Side-chain swaps in a minibinder against a Bacillaceae exosporium leader peptide

The target was the exosporium leader peptide from Bacillaceae, possibly a single domain of it.

Target sequence: MVTVKSFSFNEAAIGSFSLPLTLPAGQEFFLTSIIASNIAPGDQLKFDGTIGWSVNAVLPGLAELIIRIRRGSSTGPVVFETSDNLFLSVNLGGSLLGNITTSVNHAEIAQVGTPTSETYFLTARFQNLLNIGTTSIVGPVHFSGTVYGP

Starting binder: LHVFRDQISYPYSSSAASLAARRRLRRDRLERMKAFLREHSRERAAELREVLRDAGSGGGSSSTAARIAFLIAAIAYLYAIFEYLERELRRLQ

A model of the two together, with the target as the first chain:
């Protein structure tokens, strides 16, 4: 039987100062972070996230969103990565605003030597952008971390 | 409207098995995408041939010219995406 020792979450709401966010391909951007508290050796960590993004295509296009969970800093060690890839093709005179929700689900056993708190960072990067229209993170951006102990 | 969407996830590890699994998942995605684009390209090419046939029978409107230009541009973009996928597949061998 496990108990919840810590739960925290953060979000960036649609229409906030930081959203919508349009990035050039290849640039990794910090979205949000959470603090996992009261971590003891052998505890279980669970991370959940929701990232809304959109593609506004006017010709056939390809877009890839890469989401990472990093430990310690927005450039720290990667503990989880997901890649969501989208191809769109519209008809003449059409413009497609495709809203896509990318989910993050990750669990791990805490690799700490002594009880501690750790900050985990959710980052995003657009890769493989072969798209004439626009591609952006529009939200919601929601990220949570849960610490389970005995 | 034609849409292909694929999401793959991996726990991060520098182990050889983890790296090999990630490469295999990426390769499999690219192959599925190529198959999808191949079929879509056939559909666009057939559409262009039909529009050109109709134009040759006396339908030279500005709407017809715009549709031809769009289909040529769309097919050119599909070819560029195909070339990109082929390069990525070679890189992931």
């Amino acid at each position: 039987m496990v108990t919840v020792k810590s739960f925290s979450f953060n979000e960036a709401a649609i229409g906030s100062f930081s959203l919508p966010l349009t990035l050039p391909a290849g640039q990794e951007f910090f979205l949000t972070s959470i603090i996992a508290s009261n971590i003891a050796p052998g505890d279980q960590l669970k991370f959940d996230g929701t990232i809304g993004w959109s593609v506004n295509a006017v010709l056939p296009g390809l877009a890839e969103l890469i989401i990472r969970i990093r430990r310690g800093s927005s450039t720290g060690p990667v503990v989880f990565e997901t890649s969501d890839n989208l191809f769109l093709s519209v008809n003449l005179g059409g413009s497609l605003l495709g809203n896509i929700t990318t989910s993050v689900n990750h669990a791990e056993i805490a690799q700490v030597g002594t009880p501690t708190s750790e900050t985990y960072f959710l980052t995003a990067r657009f890769q493989n952008l072969l798209n004439i229209g626009t591609t952006s993170i529009v939200g919601p951006v929601h990220f949570s971390g849960t610490v389970y102990g005995p | 409207l034609h849409v292909f969407r694929d999401q793959i996830s991996y726990p991060y590890s520098s182990s050889a098995a983890s790296l090999a699994a990630r490469r295999r998942l990426r390769r499999d995605r690219l192959e599925r995408m190529k198959a999808f684009l191949r079929e879509h390209s056939r559909e666009r090419a057939a559409e262009l041939r039909e529009v050109l046939r109709d134009a040759g029978s006396g339908g030279g409107s500005s709407s017809t010219a715009a549709r031809i230009a769009f289909l040529i541009a769309a097919i050119a973009y599909l070819y560029a995406i195909f070339e990109y996928l082929e390069r990525e597949l070679r890189r992931l061998q």

All structures and binding effects described here are predictions, and none was measured.

Our calculations indicated that A73I+Y77F was neutral toward complex formation. Both positions, in the binder's second helix, kept their packing on a target loop: residue 73 against Leu59, and residue 77 against Leu59 and Pro60. The phenylalanine also reached the target's Ile132, but the added hydrophobicity brought no evident benefit, and the starting design remained the running best.

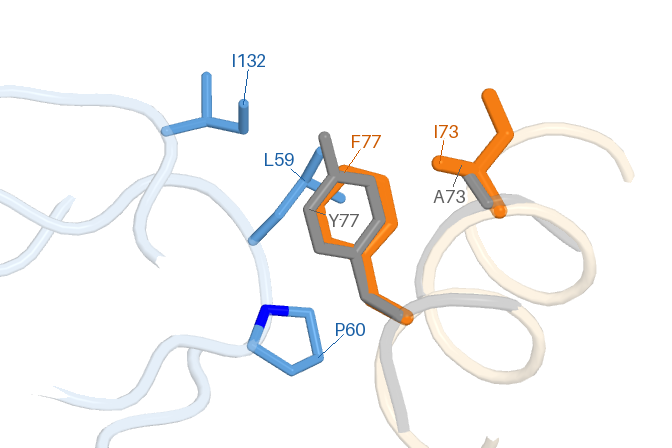
A73I+Y77F beside target Leu59, Pro60 and Ile132, with old side chains gray, new ones orange and target residues blue. Dashes in these pictures mark polar contacts in a single prediction; the discussion ignores those that don't recur across predictions.

The Y10W+F70I variant, set against the running best, was predicted to be a weaker binder. On the binder's strand, tryptophan kept the backbone pairing with target Glu81 and added packing on Ser83, but lost the tyrosine's side-chain hydrogen bond to Glu81. In the second helix, Phe70 had covered the target's Leu59, Asn91 and Leu92, whereas isoleucine reached only Leu92. Either loss could have been responsible, and the pair was discarded.

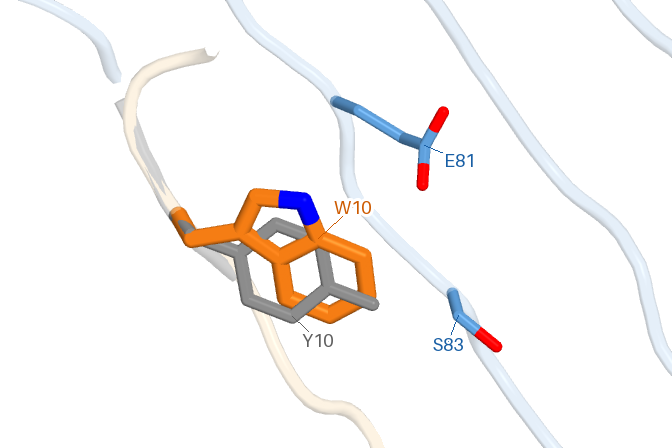
Y10W with target Glu81 and Ser83.

Per the model, binding after D6H+P11V moved sharply downward. Strand residue 6 kept its backbone pairing with target Asn85, and the valine packed on target His106, which the proline had only grazed. The binder's Tyr84 lost its hydrogen bond to target Asn128, but the contacts hardly explained so large a drop. Removing the proline may have loosened the loop after the strand, though neither swap was tested alone.

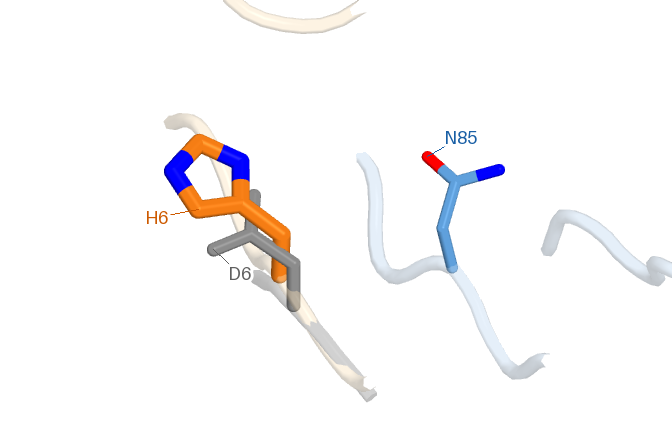
D6H with target Asn85.

Q7R was flagged for a large predicted loss of affinity. Gln7, in the middle of the binder's strand, had hydrogen-bonded to the target's Thr82 and the backbone of Ser103 while packing on Asp84. Arginine formed a salt bridge with Asp84 and still bonded to Ser103, but gave up the bond to Thr82. The new charge pair apparently could not replace the fit of the shorter, neutral amide.

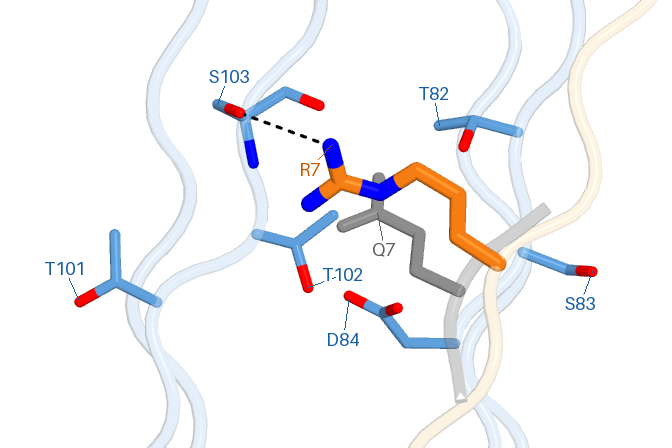
Q7R among target Thr82, Asp84 and Ser103.

The Y12V variant was a keeper, predicted to bind the target better. In the loop after the binder's strand, Tyr12 had packed on target Val78 and Val79, with a backbone hydrogen bond to the latter. Valine lost that bond but extended the packing to Phe80 and Glu81, and the binder's Arg22 gained a salt bridge to that glutamate. The compact side chain may have let this end settle more snugly. This variant became the running best.

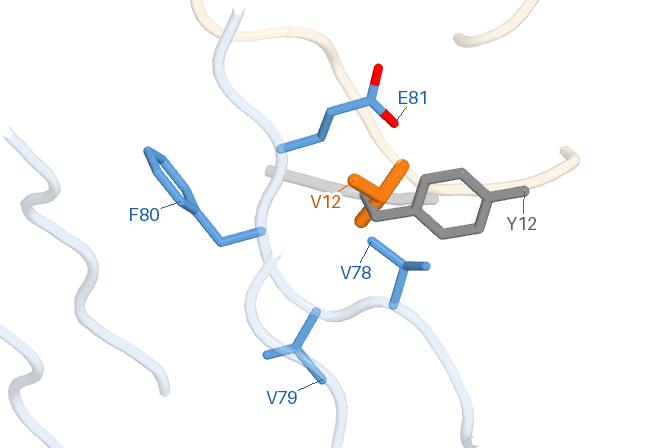
Y12V against target Val78, Val79, Phe80 and Glu81.

Our calculations indicated that R5G+R44V strongly disfavored complex formation, and no reliable binding pose emerged. On the binder's strand, Arg5 had formed a salt bridge with target Asp84, packed on Leu86 and Ile100, and bonded to the Thr101 backbone. Arg44, in the first helix, had hydrogen-bonded to target Ser89, Asn91 and the Val90 backbone. Neither replacement could supply those side-chain bonds, and glycine also favors strands poorly, but the blame could not be apportioned.

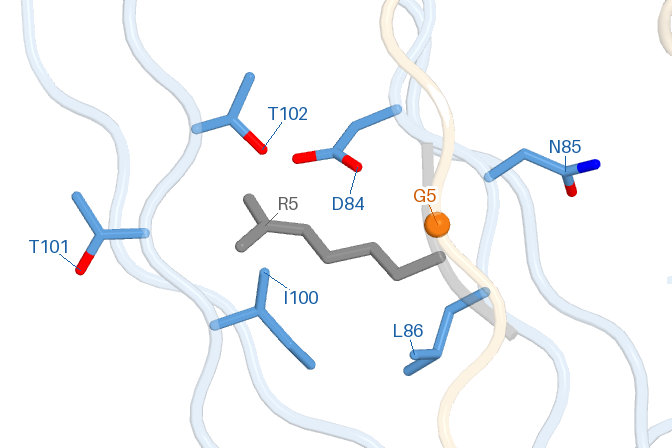
R5G, laid onto the earlier design's pose, near target Asp84, Leu86, Ile100 and Thr101.

The Q7R variant, now made alongside Val12, was predicted to be a far weaker binder than the running best. The model could not place it on the target with confidence, so nothing firm could be said about what replaced the glutamine's bonds to target Thr82 and Ser103.

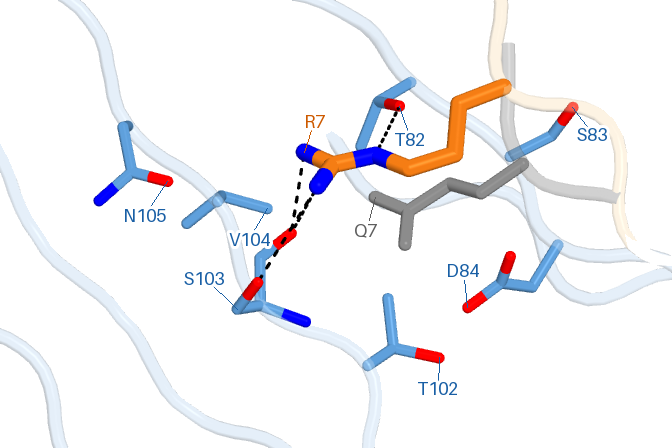
Q7R near target Thr82, Asp84 and Ser103.

Per the model, binding after L1S moved neither up nor down. The binder's N-terminal leucine had rested on target Val90 and Leu96, while serine merely brushed Ser89 and Leu96. Packing at this presumably mobile chain end seemed to count for little, and Leu1 stayed.

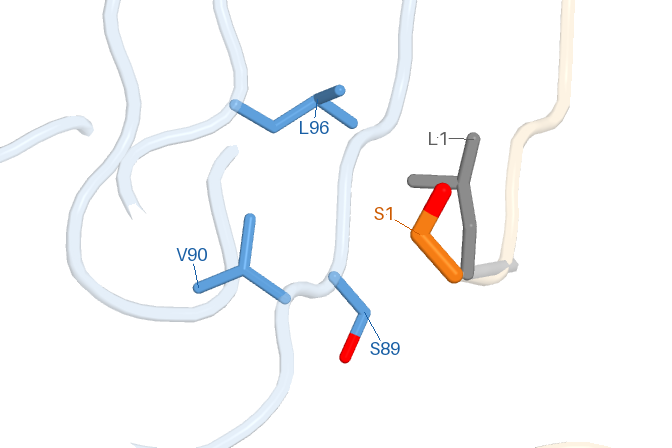
L1S near target Ser89, Val90 and Leu96.

I8V+Y77E was flagged for a predicted affinity gain. On the strand, valine preserved the isoleucine's backbone bonds to target Thr82 and Ser83. In the second helix, glutamate gave up the tyrosine's contact with target Ile132 but still packed on Leu59 and Pro60, and it added a hydrogen bond to Asn131. The binder's Tyr84 also bonded to target Asn128 again, a contact lost with Y12V. These polar links offered a plausible explanation, although neither swap was isolated. Both joined Val12 in the running best.

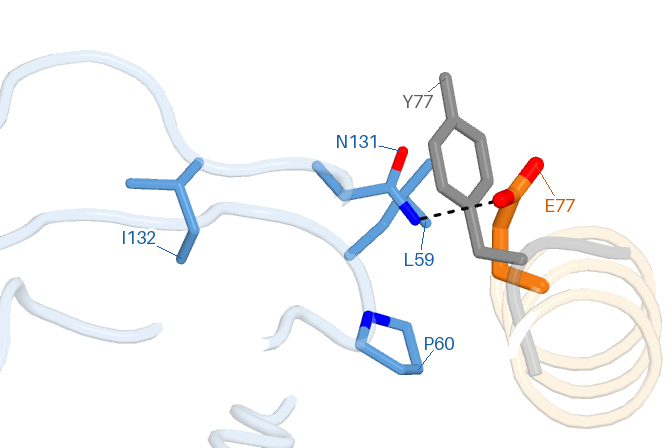
Y77E with target Leu59, Pro60, Asn131 and Ile132.

The Q7R variant on this new background was one to drop, with worse predicted binding. Arginine kept the packing on target Asp84 and the bond to the Ser103 backbone, but again did not bond to Thr82. The binder's Arg22 also lost its salt bridge to target Glu81, and renewed contacts from the binder's Tyr10 and Val12 evidently did not compensate.

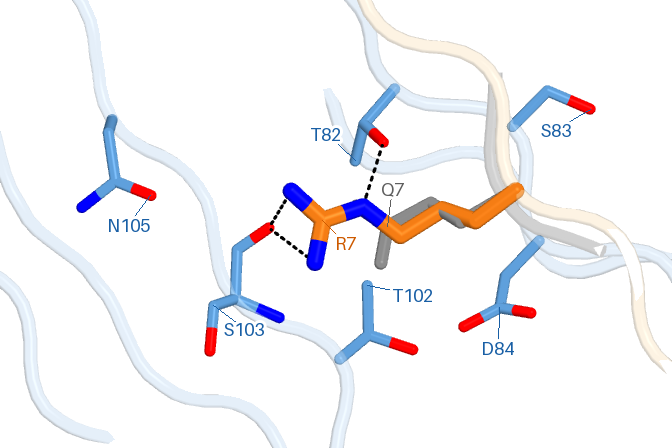
Q7R beside target Thr82, Asp84 and Ser103.

Our calculations indicated that Q7R+E88K strongly disfavored complex formation. Glu88, in the binder's second helix, had made no lasting target contact, and lysine there found a hydrogen bond to target Asn128. Arg7 lay against target Thr82 without bonding to it, and the binder's Arg22 again lost its salt bridge. Since Q7R was harmful alone, the lysine's own effect remained unclear.

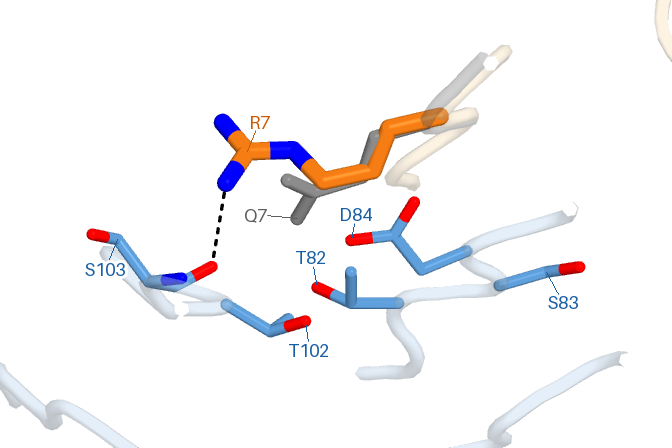
Q7R with target Thr82, Asp84 and Ser103.

The M33L variant, set against the running best, was predicted to be an equivalent binder. In the first helix, methionine had packed on target Leu62 and Asn85, whereas leucine leaned on Phe87. The binder's Arg29 shifted its hydrogen bonding from target Ser83 to Asn85. This looked like an even exchange between two hydrophobic side chains, and Met33 was retained.

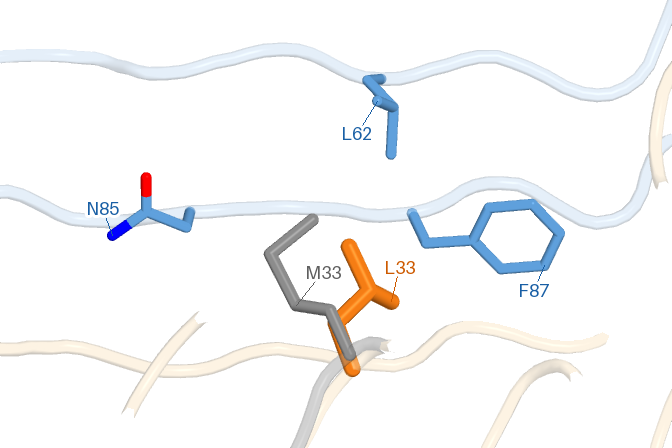
M33L among target Leu62, Asn85 and Phe87.

Per the model, binding after R22M fell steeply. Arg22, in the binder's first helix, had formed the salt bridge with target Glu81, and the uncharged methionine found no stable partner. A little packing was gained and lost elsewhere. This single swap suggested that the charge pair mattered, even though the starting design had not formed it.

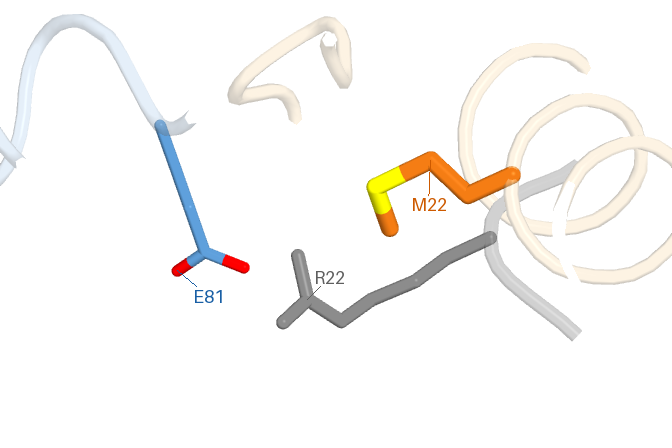
R22M near target Glu81.

V3I was flagged as likely to leave predicted affinity unchanged. Val3, early in the binder's strand, had only skimmed target Leu86, Phe87 and Leu88, and the longer isoleucine reached Leu97. As at residue 1, hydrophobic contact near the N-terminus seemed to matter little, and the swap was not carried forward.

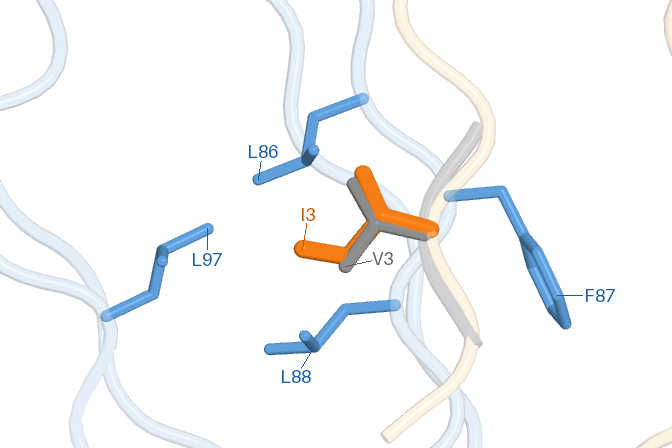
V3I with target Leu86, Phe87, Leu88 and Leu97.

The H2P+Q7R variant was rejected, with far worse predicted binding. The binder's His2 had paired backbone to backbone with target Ser89, but proline, which has no amide hydrogen, only packed there. Arg7 lost both of the glutamine's hydrogen bonds, to target Thr82 and Ser103. The strand was probably weakened in two places, though the proline's share could not be separated.

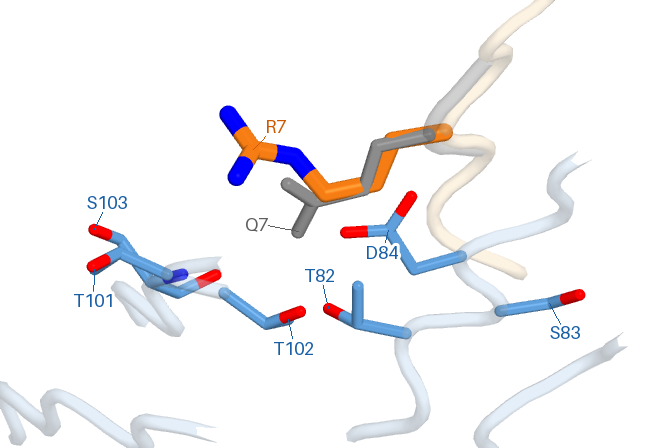
Q7R near target Thr82, Asp84, Thr101 and Ser103.

Our calculations indicated that V3I+Q7R strongly disfavored complex formation. Ile3 again packed on target Leu97, and Arg7 kept the bond to the target's Ser103 backbone while losing the one to Thr82. V3I alone had been neutral, so the arginine was the likely cause. The salt bridge from the binder's Arg22 survived this time, leaving the missing Thr82 bond as a common feature of every confidently placed Arg7 variant.

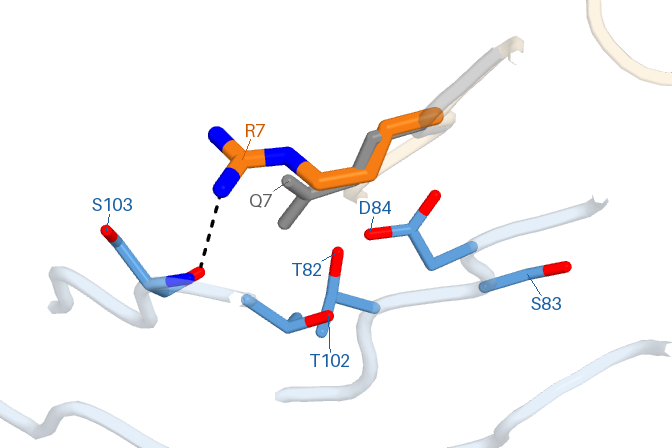
Q7R against target Thr82, Asp84 and Ser103.

The S9T+A74S variant was predicted to bind about as well as the running best. On the strand, threonine kept the serine's hydrogen bond to target Thr82 and its packing on Phe80, though not its packing on Thr82. In the second helix, serine sat on target Pro60 as alanine had. These conservative swaps changed little and were not kept.

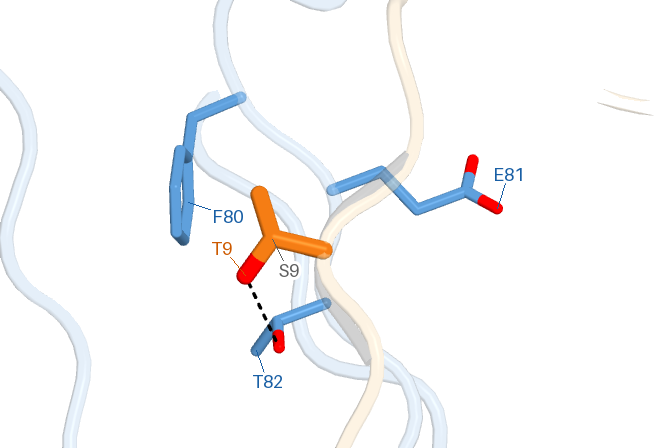
S9T with target Phe80, Glu81 and Thr82.

The best design overall carried I8V+Y12V+Y77E. It was predicted to bind far better than the start, with a confidently modelled interface.

Final binder: LHVFRDQVSYPVSSSAASLAARRRLRRDRLERMKAFLREHSRERAAELREVLRDAGSGGGSSSTAARIAFLIAAIAELYAIFEYLERELRRLQ

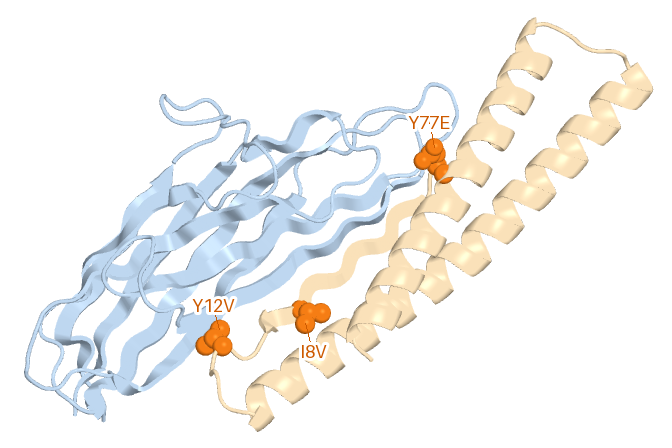
The whole final complex, with the target pale blue, the binder pale orange and side chains that differ from the start as orange spheres.

For this target, the predictions favor a binder strand paired along target residues Glu81 to Ser89, with its backbone hydrogen bonds intact. On that strand they favor glutamine at position 7, bonding to target Thr82 and Ser103, and just beyond it valine over tyrosine at position 12. They also favor binder arginines facing the target's acidic side chains, most clearly Arg22 opposite Glu81. Arg5 met target Asp84 and, together with Arg44, could not be spared, while Arg26 and Arg29 met target Glu64 but went untested.

The binder's helices supplied the hydrophobic cover, with Phe36, Leu37, Leu78 and Ile81 around target Phe87, and Phe70 over target Leu59 and Leu92. Beside that cover, the predictions favor hydrogen-bonding side chains such as the binder's Glu77, facing target Asn131, although it arrived together with Val8. Binder positions 1, 3 and 33 tolerated the swaps tried. The clearest things to avoid are arginine at position 7 and losing the charge at 22. Evidence from paired swaps also argues for caution over proline in the strand, removing Pro11, or shrinking Phe70.